A minibinder for an HK97 gp10 family phage protein

The target is an HK97 gp10 family phage protein from Methanobrevibacter, and the sequence used may be one domain of it. The site comprises an exposed strand near its N terminus and the neighboring helices.

Target sequence: MVANFSIDIKFNPSYFKKLGLDKKHGFDDALDAAVDHAIHDAENICRREAPIDTGNLRRSIHKRKPGKAQGELTARGAPYWVYLQYGTSKMDANPFVTRTARRVKPKVQEYVLEELRHAVILD

Starting 89-residue minibinder: MLEEILRELLEEAESVEELEERMEEYDDEGYDIAILLLIRAVESDERVVDPGLIAIRRRGERVALYDWEREYENGRKVDWRLRPVRRRR

In silico complex, binder last:
Amino acid sequence: MVANFSIDIKFNPSYFKKLGLDKKHGFDDALDAAVDHAIHDAENICRREAPIDTGNLRRSIHKRKPGKAQGELTARGAPYWVYLQYGTSKMDANPFVTRTARRVKPKVQEYVLEELRHAVILD
Amino acid sequence: MLEEILRELLEEAESVEELEERMEEYDDEGYDIAILLLIRAVESDERVVDPGLIAIRRRGERVALYDWEREYENGRKVDWRLRPVRRRR
């Protein structure tokens, strides 16, 4: 049984450099802020998506900041999340972790695209 | 044409690391390919879902952005999808 799940959000600066997107003043800080906003959204989404009668699980979901332009969402102390996520022979799956990751993606994309608009190289 | 390159890469590479290696081969052919955003959802020791953004251009031309997702089971790719990004604002 897996004790924790995680959702990690990270930008890869070398790829932004490859396309010339990292030259403007404050770009690294803007990406850092975008990740912070995204992981905050992911925390709220994940807590909302967790099954309604799982208050301990919801309270166990926390964001962390492992480094600049990095965000991590995980839960501690609620190992039963795996049965909720994948279901059992008597309980239908409720893949709230997968839903969270997929729902946070367009939000992260929006934050990044706003920063790329200021870089003026995509179109 | 650019989408076909990305679809081939996604189909042939079994990991993000292998994908990045193959992307470097296209660099010699005049293409810039970049994984701009990687979200990694580790759902269990056995299951990972990687949504994100990938960009490609022929050098000197406009960048095309794609919304992508890959799923892994026990380190083996089991599914992927790719679609163009349409920026709303």

Initially, the binder's first strand pairs with target Ser6, Asp8 and Lys10, while its side chains reach helical target residues such as Tyr15 and Lys105. All structures here are predictions, and the binding outcomes are computed from them rather than measured. Every change is made in the binder, and each mutant is built on and compared with the running best.

(1) The first mutant combines L37N, R40E and E43A in the first strand. Leu37 rests against target Phe11 and Val108, Arg40 pairs its backbone with target Asp8, and Glu43 hydrogen-bonds to target Tyr86 and Thr98. The mutant is predicted to bind far worse. It cannot be placed reliably, perhaps because the strand loses both hydrophobic and polar anchors.

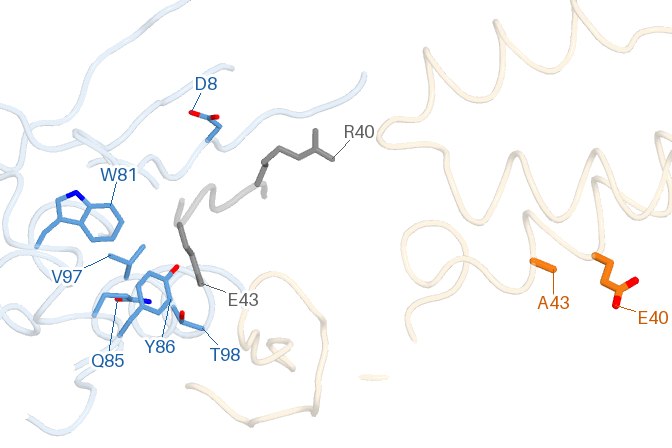
E43A and R40E laid onto the earlier design's pose near target Asp8, Tyr86 and Thr98, with old side chains gray, new ones orange and target residues blue. In every panel, a dashed line is a polar contact in that particular model; some don't hold up in repeat predictions, and the text doesn't count them.

(2) I39Y and V42L alter the same strand, and V63Y a loop. Ile39 lies against target Ile9, Lys105 and Val108, Val42 pairs with target Ser6, and Val63 has no stable partner. The calculation disfavors the combination. The binding geometry is uncertain, although tyrosine may be too bulky for position 39.

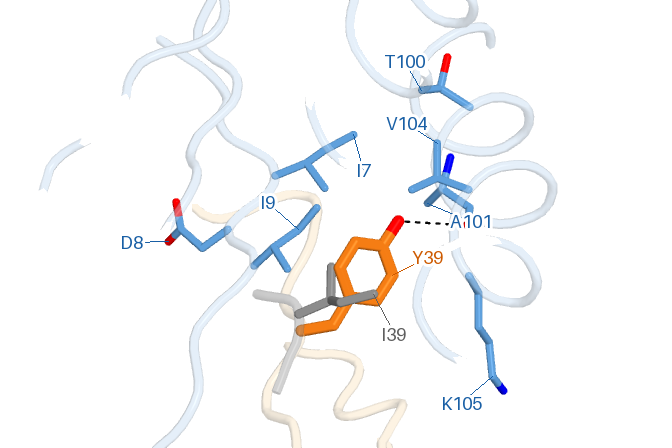
I39Y with target Ile9, Val104 and Lys105.

(3) R62K exchanges basic residues at a loop position without persistent target contact. Predicted affinity is essentially unchanged, so the starting design is retained. The lysine also finds no partner, and contacts gained elsewhere, including one between binder Ser44 and target Tyr86, bring no evident benefit.

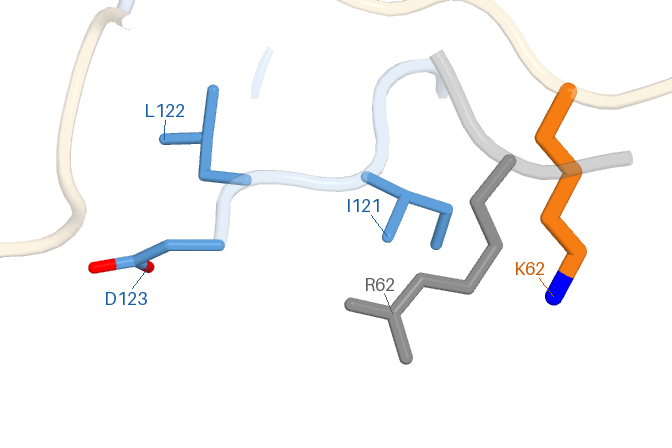
R62K with target Ile121, Leu122 and Asp123.

(4) I33E replaces a first-strand residue whose backbone hydrogen-bonds to target Lys18. The change is expected to reduce affinity sharply. No dependable complex emerges, and a backbone bond does not explain such sensitivity; the isoleucine may instead support the binder's own fold.

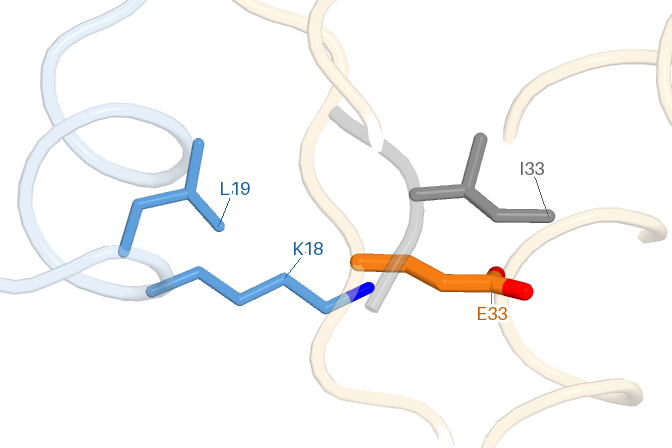
I33E laid onto the earlier design's pose, with target Lys18 and Leu19.

(5) R87P removes an arginine in the C-terminal loop that lies against target Arg117. This mutant is a better predicted binder and becomes the running best. Pro87 only grazes target Leu122, while binder Ile39 and Leu65 gain contacts with target Val104 and Leu122, respectively. Relief of repulsion between the two arginines is a plausible cause.

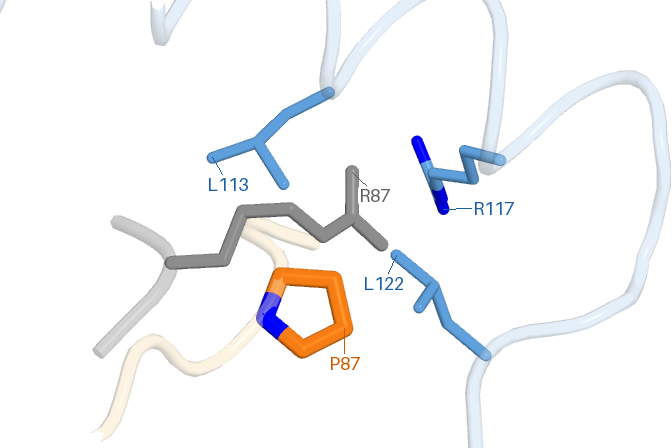
R87P with target Leu113, Arg117 and Leu122.

(6) E43A, P51F and R57S affect three strands. In the running best, Glu43 touches target Val97, Pro51 meets target Ala101 and Lys105, and Arg57 leans on target Leu19. The mutant is predicted to bind worse. Phe51 additionally reaches target Arg102, but Ala43 and Ser57 make only glancing contact, and other interactions with target Tyr15, Lys18 and Leu19 disappear. These losses may outweigh the added aromatic surface.

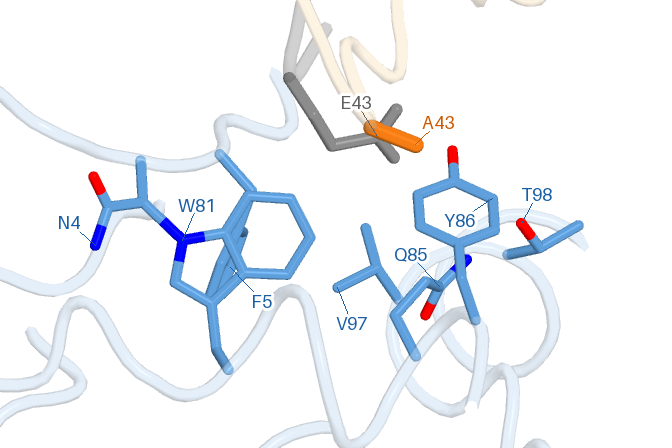
E43A with target Trp81, Gln85, Tyr86 and Val97.

(7) A64R lengthens a fourth-strand residue that has no lasting target contact. The calculation is indifferent to it, and it is not kept. Arg64 likewise remains unengaged, which probably explains the result, although the contacts that binder Ile39 and Leu65 gained with R87P lapse.

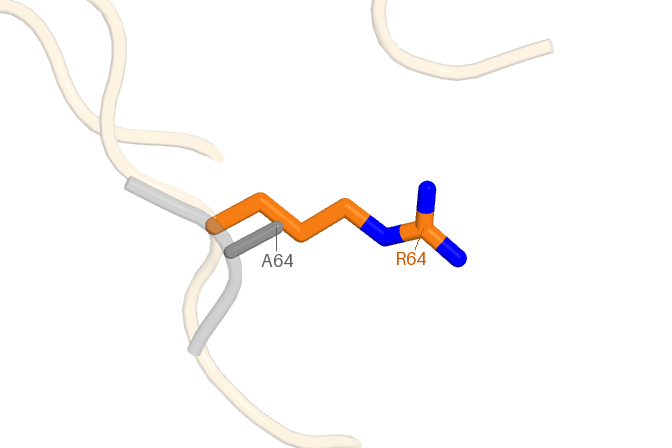
A64R, with no target residue close enough to be drawn.

(8) E20D in the second helix accompanies I33V and A34F in the first strand. Glu20 hydrogen-bonds to target Tyr15, the Ile33 backbone bonds to target Lys18, and Ala34 sits against target Tyr15 and Leu19. The result is a poorer predicted binder. Asp20 and Val33 scarcely reach Tyr15, whereas Phe34 touches all three target residues. Its ring may crowd out its neighbors, since binder Leu36, Arg57 and Val63 lose contacts with this patch.

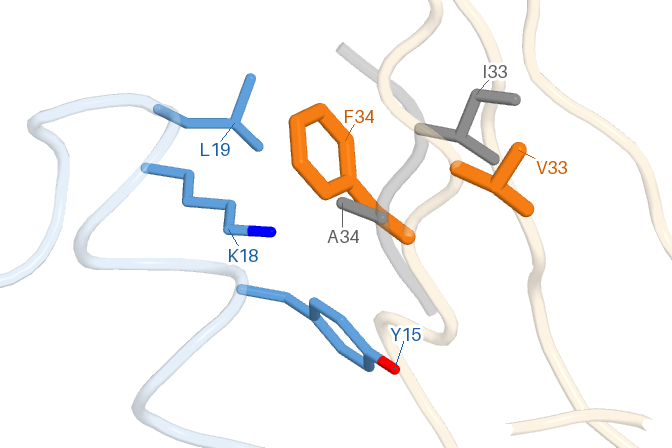
A34F and I33V with target Tyr15, Lys18 and Leu19.

(9) L53Y, W68Q and V85T are made together. Third-strand Leu53 contacts target Gln109 and Val112, fourth-strand Trp68 brushes target Lys105, and loop residue Val85 meets target Leu113. The calculation strongly disfavors this mutant and leaves its placement unresolved. Each change adds polarity, which could weaken packing against the target helix or within the binder.

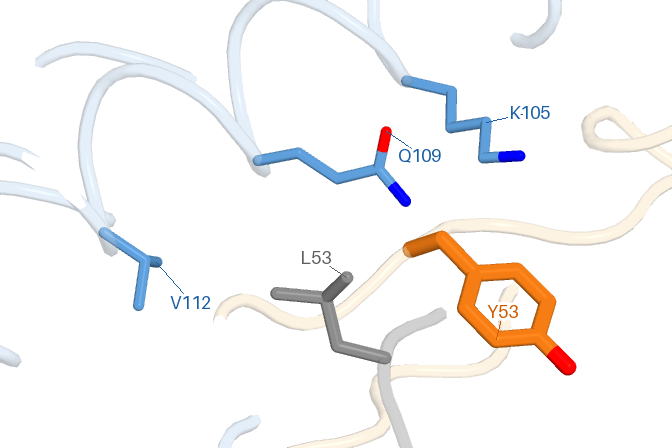
L53Y with target Lys105, Gln109 and Val112.

(10) R62Y alters the loop arginine, which in the running best touches target Ile121 and Asp123 and hydrogen-bonds to the backbone of target Leu122. Binding is predicted to be much worse, with no trustworthy arrangement of the chains. Since lysine was tolerated in the starting design, this position may need a flexible, positive side chain near the target's acidic C terminus.

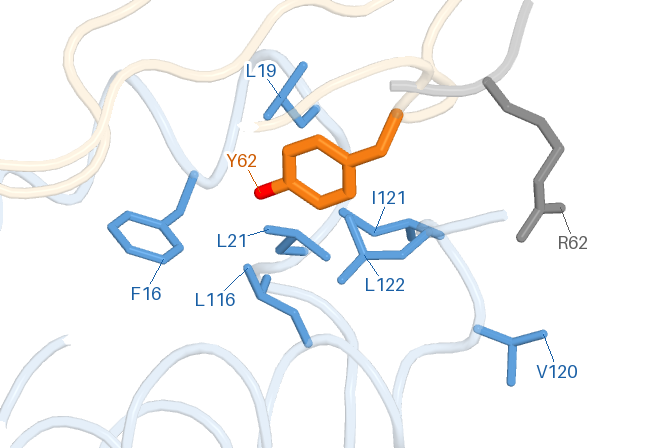
R62Y laid onto the earlier design's pose, with target Val120, Ile121 and Leu122.

(11) D67Q neutralizes a fourth-strand aspartate that forms a salt bridge with target Lys105. It is expected to reduce affinity greatly. The glutamine's contacts cannot be assigned with confidence, but loss of the charge pair is the simplest interpretation.

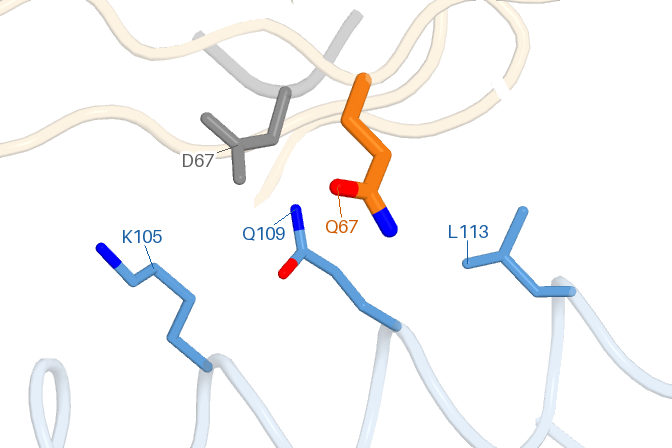
D67Q with target Lys105, Gln109 and Leu113.

(12) I39M replaces the branched first-strand residue now touching target Ile9, Val104 and Lys105. The mutant is predicted to bind about equally well and is not retained. Met39 trades target Ile9 for Ala101, and binder Glu71 loses its salt bridge with target Arg102. A flexible hydrophobic chain apparently fills this space adequately.

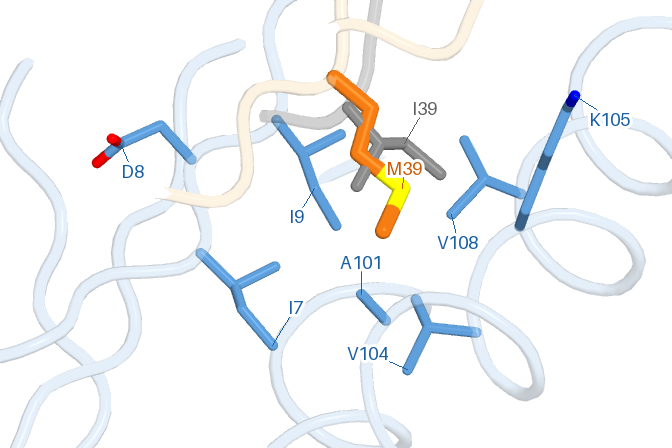
I39M with target Ile9, Ala101, Val104 and Lys105.

(13) R40A, E43D and R57L shorten strand residues that contact target Asp8, Val97 and Leu19, respectively, the first through its backbone. This is a far poorer predicted binder. With no reliable model of the complex, the cause is unclear, though shorter reach or the removal of two positive charges could contribute.

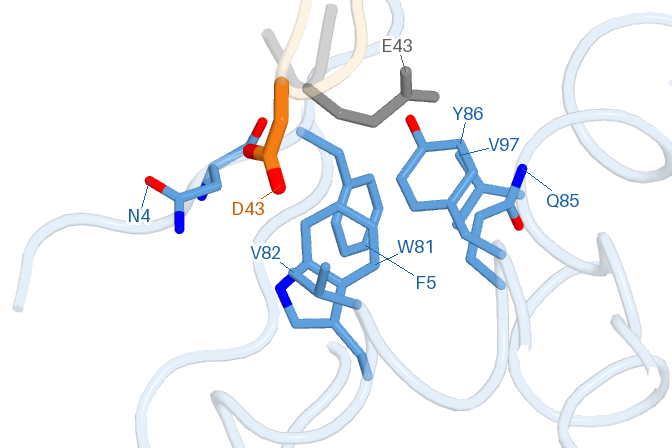
E43D with target Trp81, Tyr86 and Val97.

(14) D45N, P51E and A64R are combined. Second-strand Pro51 rests on target Ala101 and Lys105, while loop residue Asp45 and fourth-strand Ala64 lack stable partners. The set is expected to enhance affinity greatly and becomes the running best. Glu51 forms a salt bridge with target Lys105, Arg64 lies against target Ile121, and Asn45 skims target Ala3. Other contacts form with target Gln109 and Val120, as some with Tyr15 and Lys18 are lost. The new charge pair is a likely contributor, given that A64R alone was neutral, but its effect is not isolated.

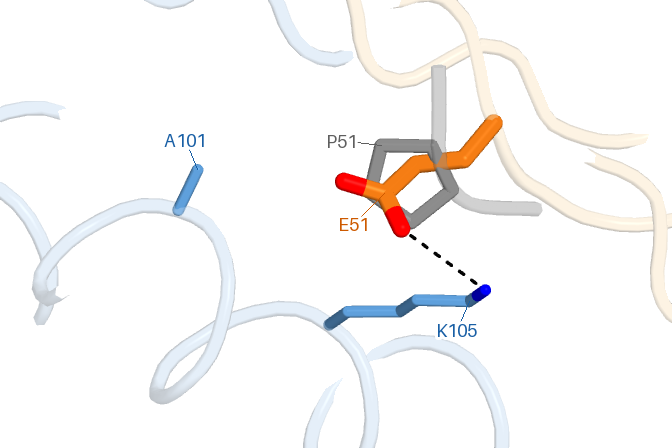
P51E with target Ala101 and Lys105.

(15) The next mutant carries E8R, L38Q and N45G. First-helix Glu8 has no regular target contact, first-strand Leu38 pairs its backbone with target Lys10, and Asn45 lightly touches target Ala3. It is strongly disfavored by the calculation. Gln38 preserves the pairing and leans on Lys10, Arg8 stays unengaged, and Gly45 grazes target Met1, but bonds to the backbones of target Leu19 and Val120 vanish elsewhere. The local contacts do not explain so large an effect.

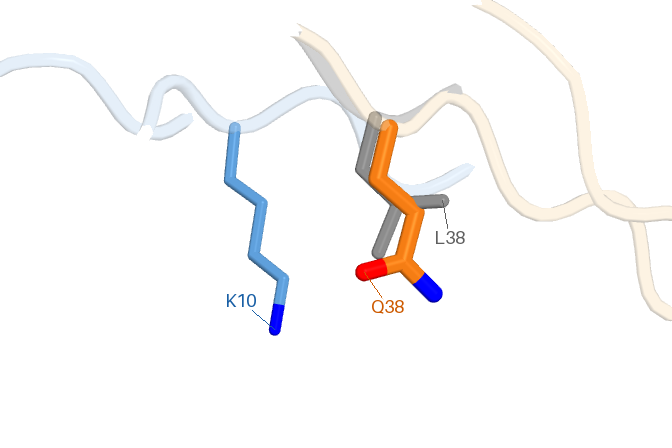
L38Q with target Lys10.

(16) L37N, E51F and L53F alter three strands. Leu37 contacts target Phe11, Val108 and Gln109, Glu51 pairs with target Lys105, and Leu53 meets target Gln109 and Val112. The mutant is predicted to bind much worse. Asn37 retains only Phe11, and Phe51 touches Lys105 without a salt bridge. Phe53 extends to target Leu113 and Leu116, apparently too little compensation for the lost packing and charge.

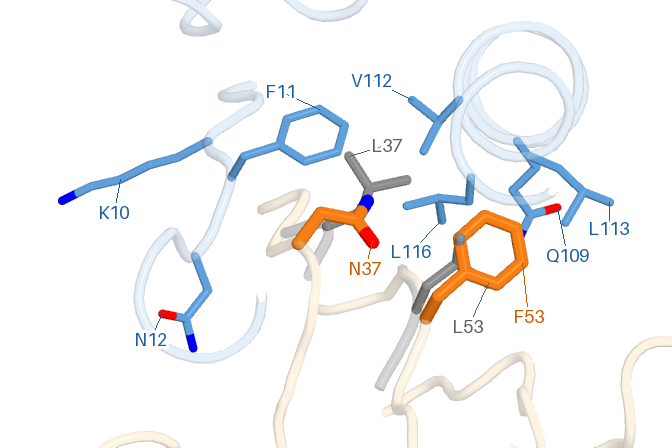
L37N and L53F with target Phe11, Gln109, Val112 and Leu116.

The overall best is mutant 14, which carries D45N, P51E, A64R and R87P and is predicted to bind far better than the starting design.

Final sequence: MLEEILRELLEEAESVEELEERMEEYDDEGYDIAILLLIRAVESNERVVDEGLIAIRRRGERVRLYDWEREYENGRKVDWRLRPVRPRR

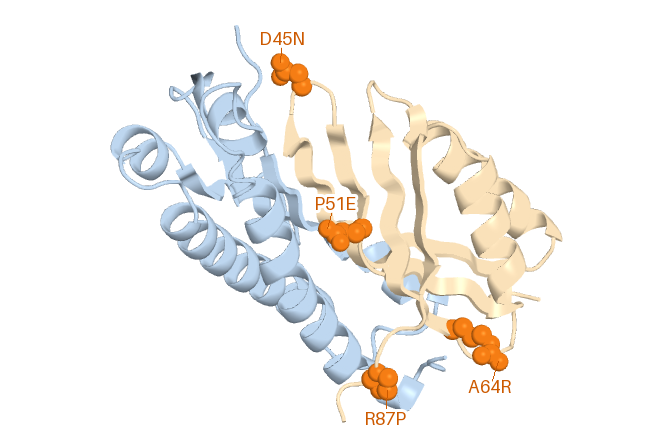
The final complex, with the target pale blue, the binder pale orange and side chains that differ from the start as orange spheres.

The predictions favor a binder that pairs the backbone of residues 38, 40 and 42 with the target's exposed strand and covers the adjacent surface with aliphatic side chains: leucine at 37 and 53, and isoleucine or methionine at 39. They also favor acids around target Lys105, most clearly at binder position 67 and probably at 51. A flexible basic residue at 62 suits the target's C-terminal segment, where binder Val63 and Leu65 pair with the backbone of target Ile121, and proline is preferred to arginine at 87, near target Arg117.

The clearest things to avoid, according to the predictions, are glutamate at binder position 33, tyrosine at 62 and loss of the charge at 67. Aromatic residues at 34, 39, 51 and 53, asparagine at 37, and shorter side chains at 43 and 57 are also disfavored, although they appear only alongside other changes.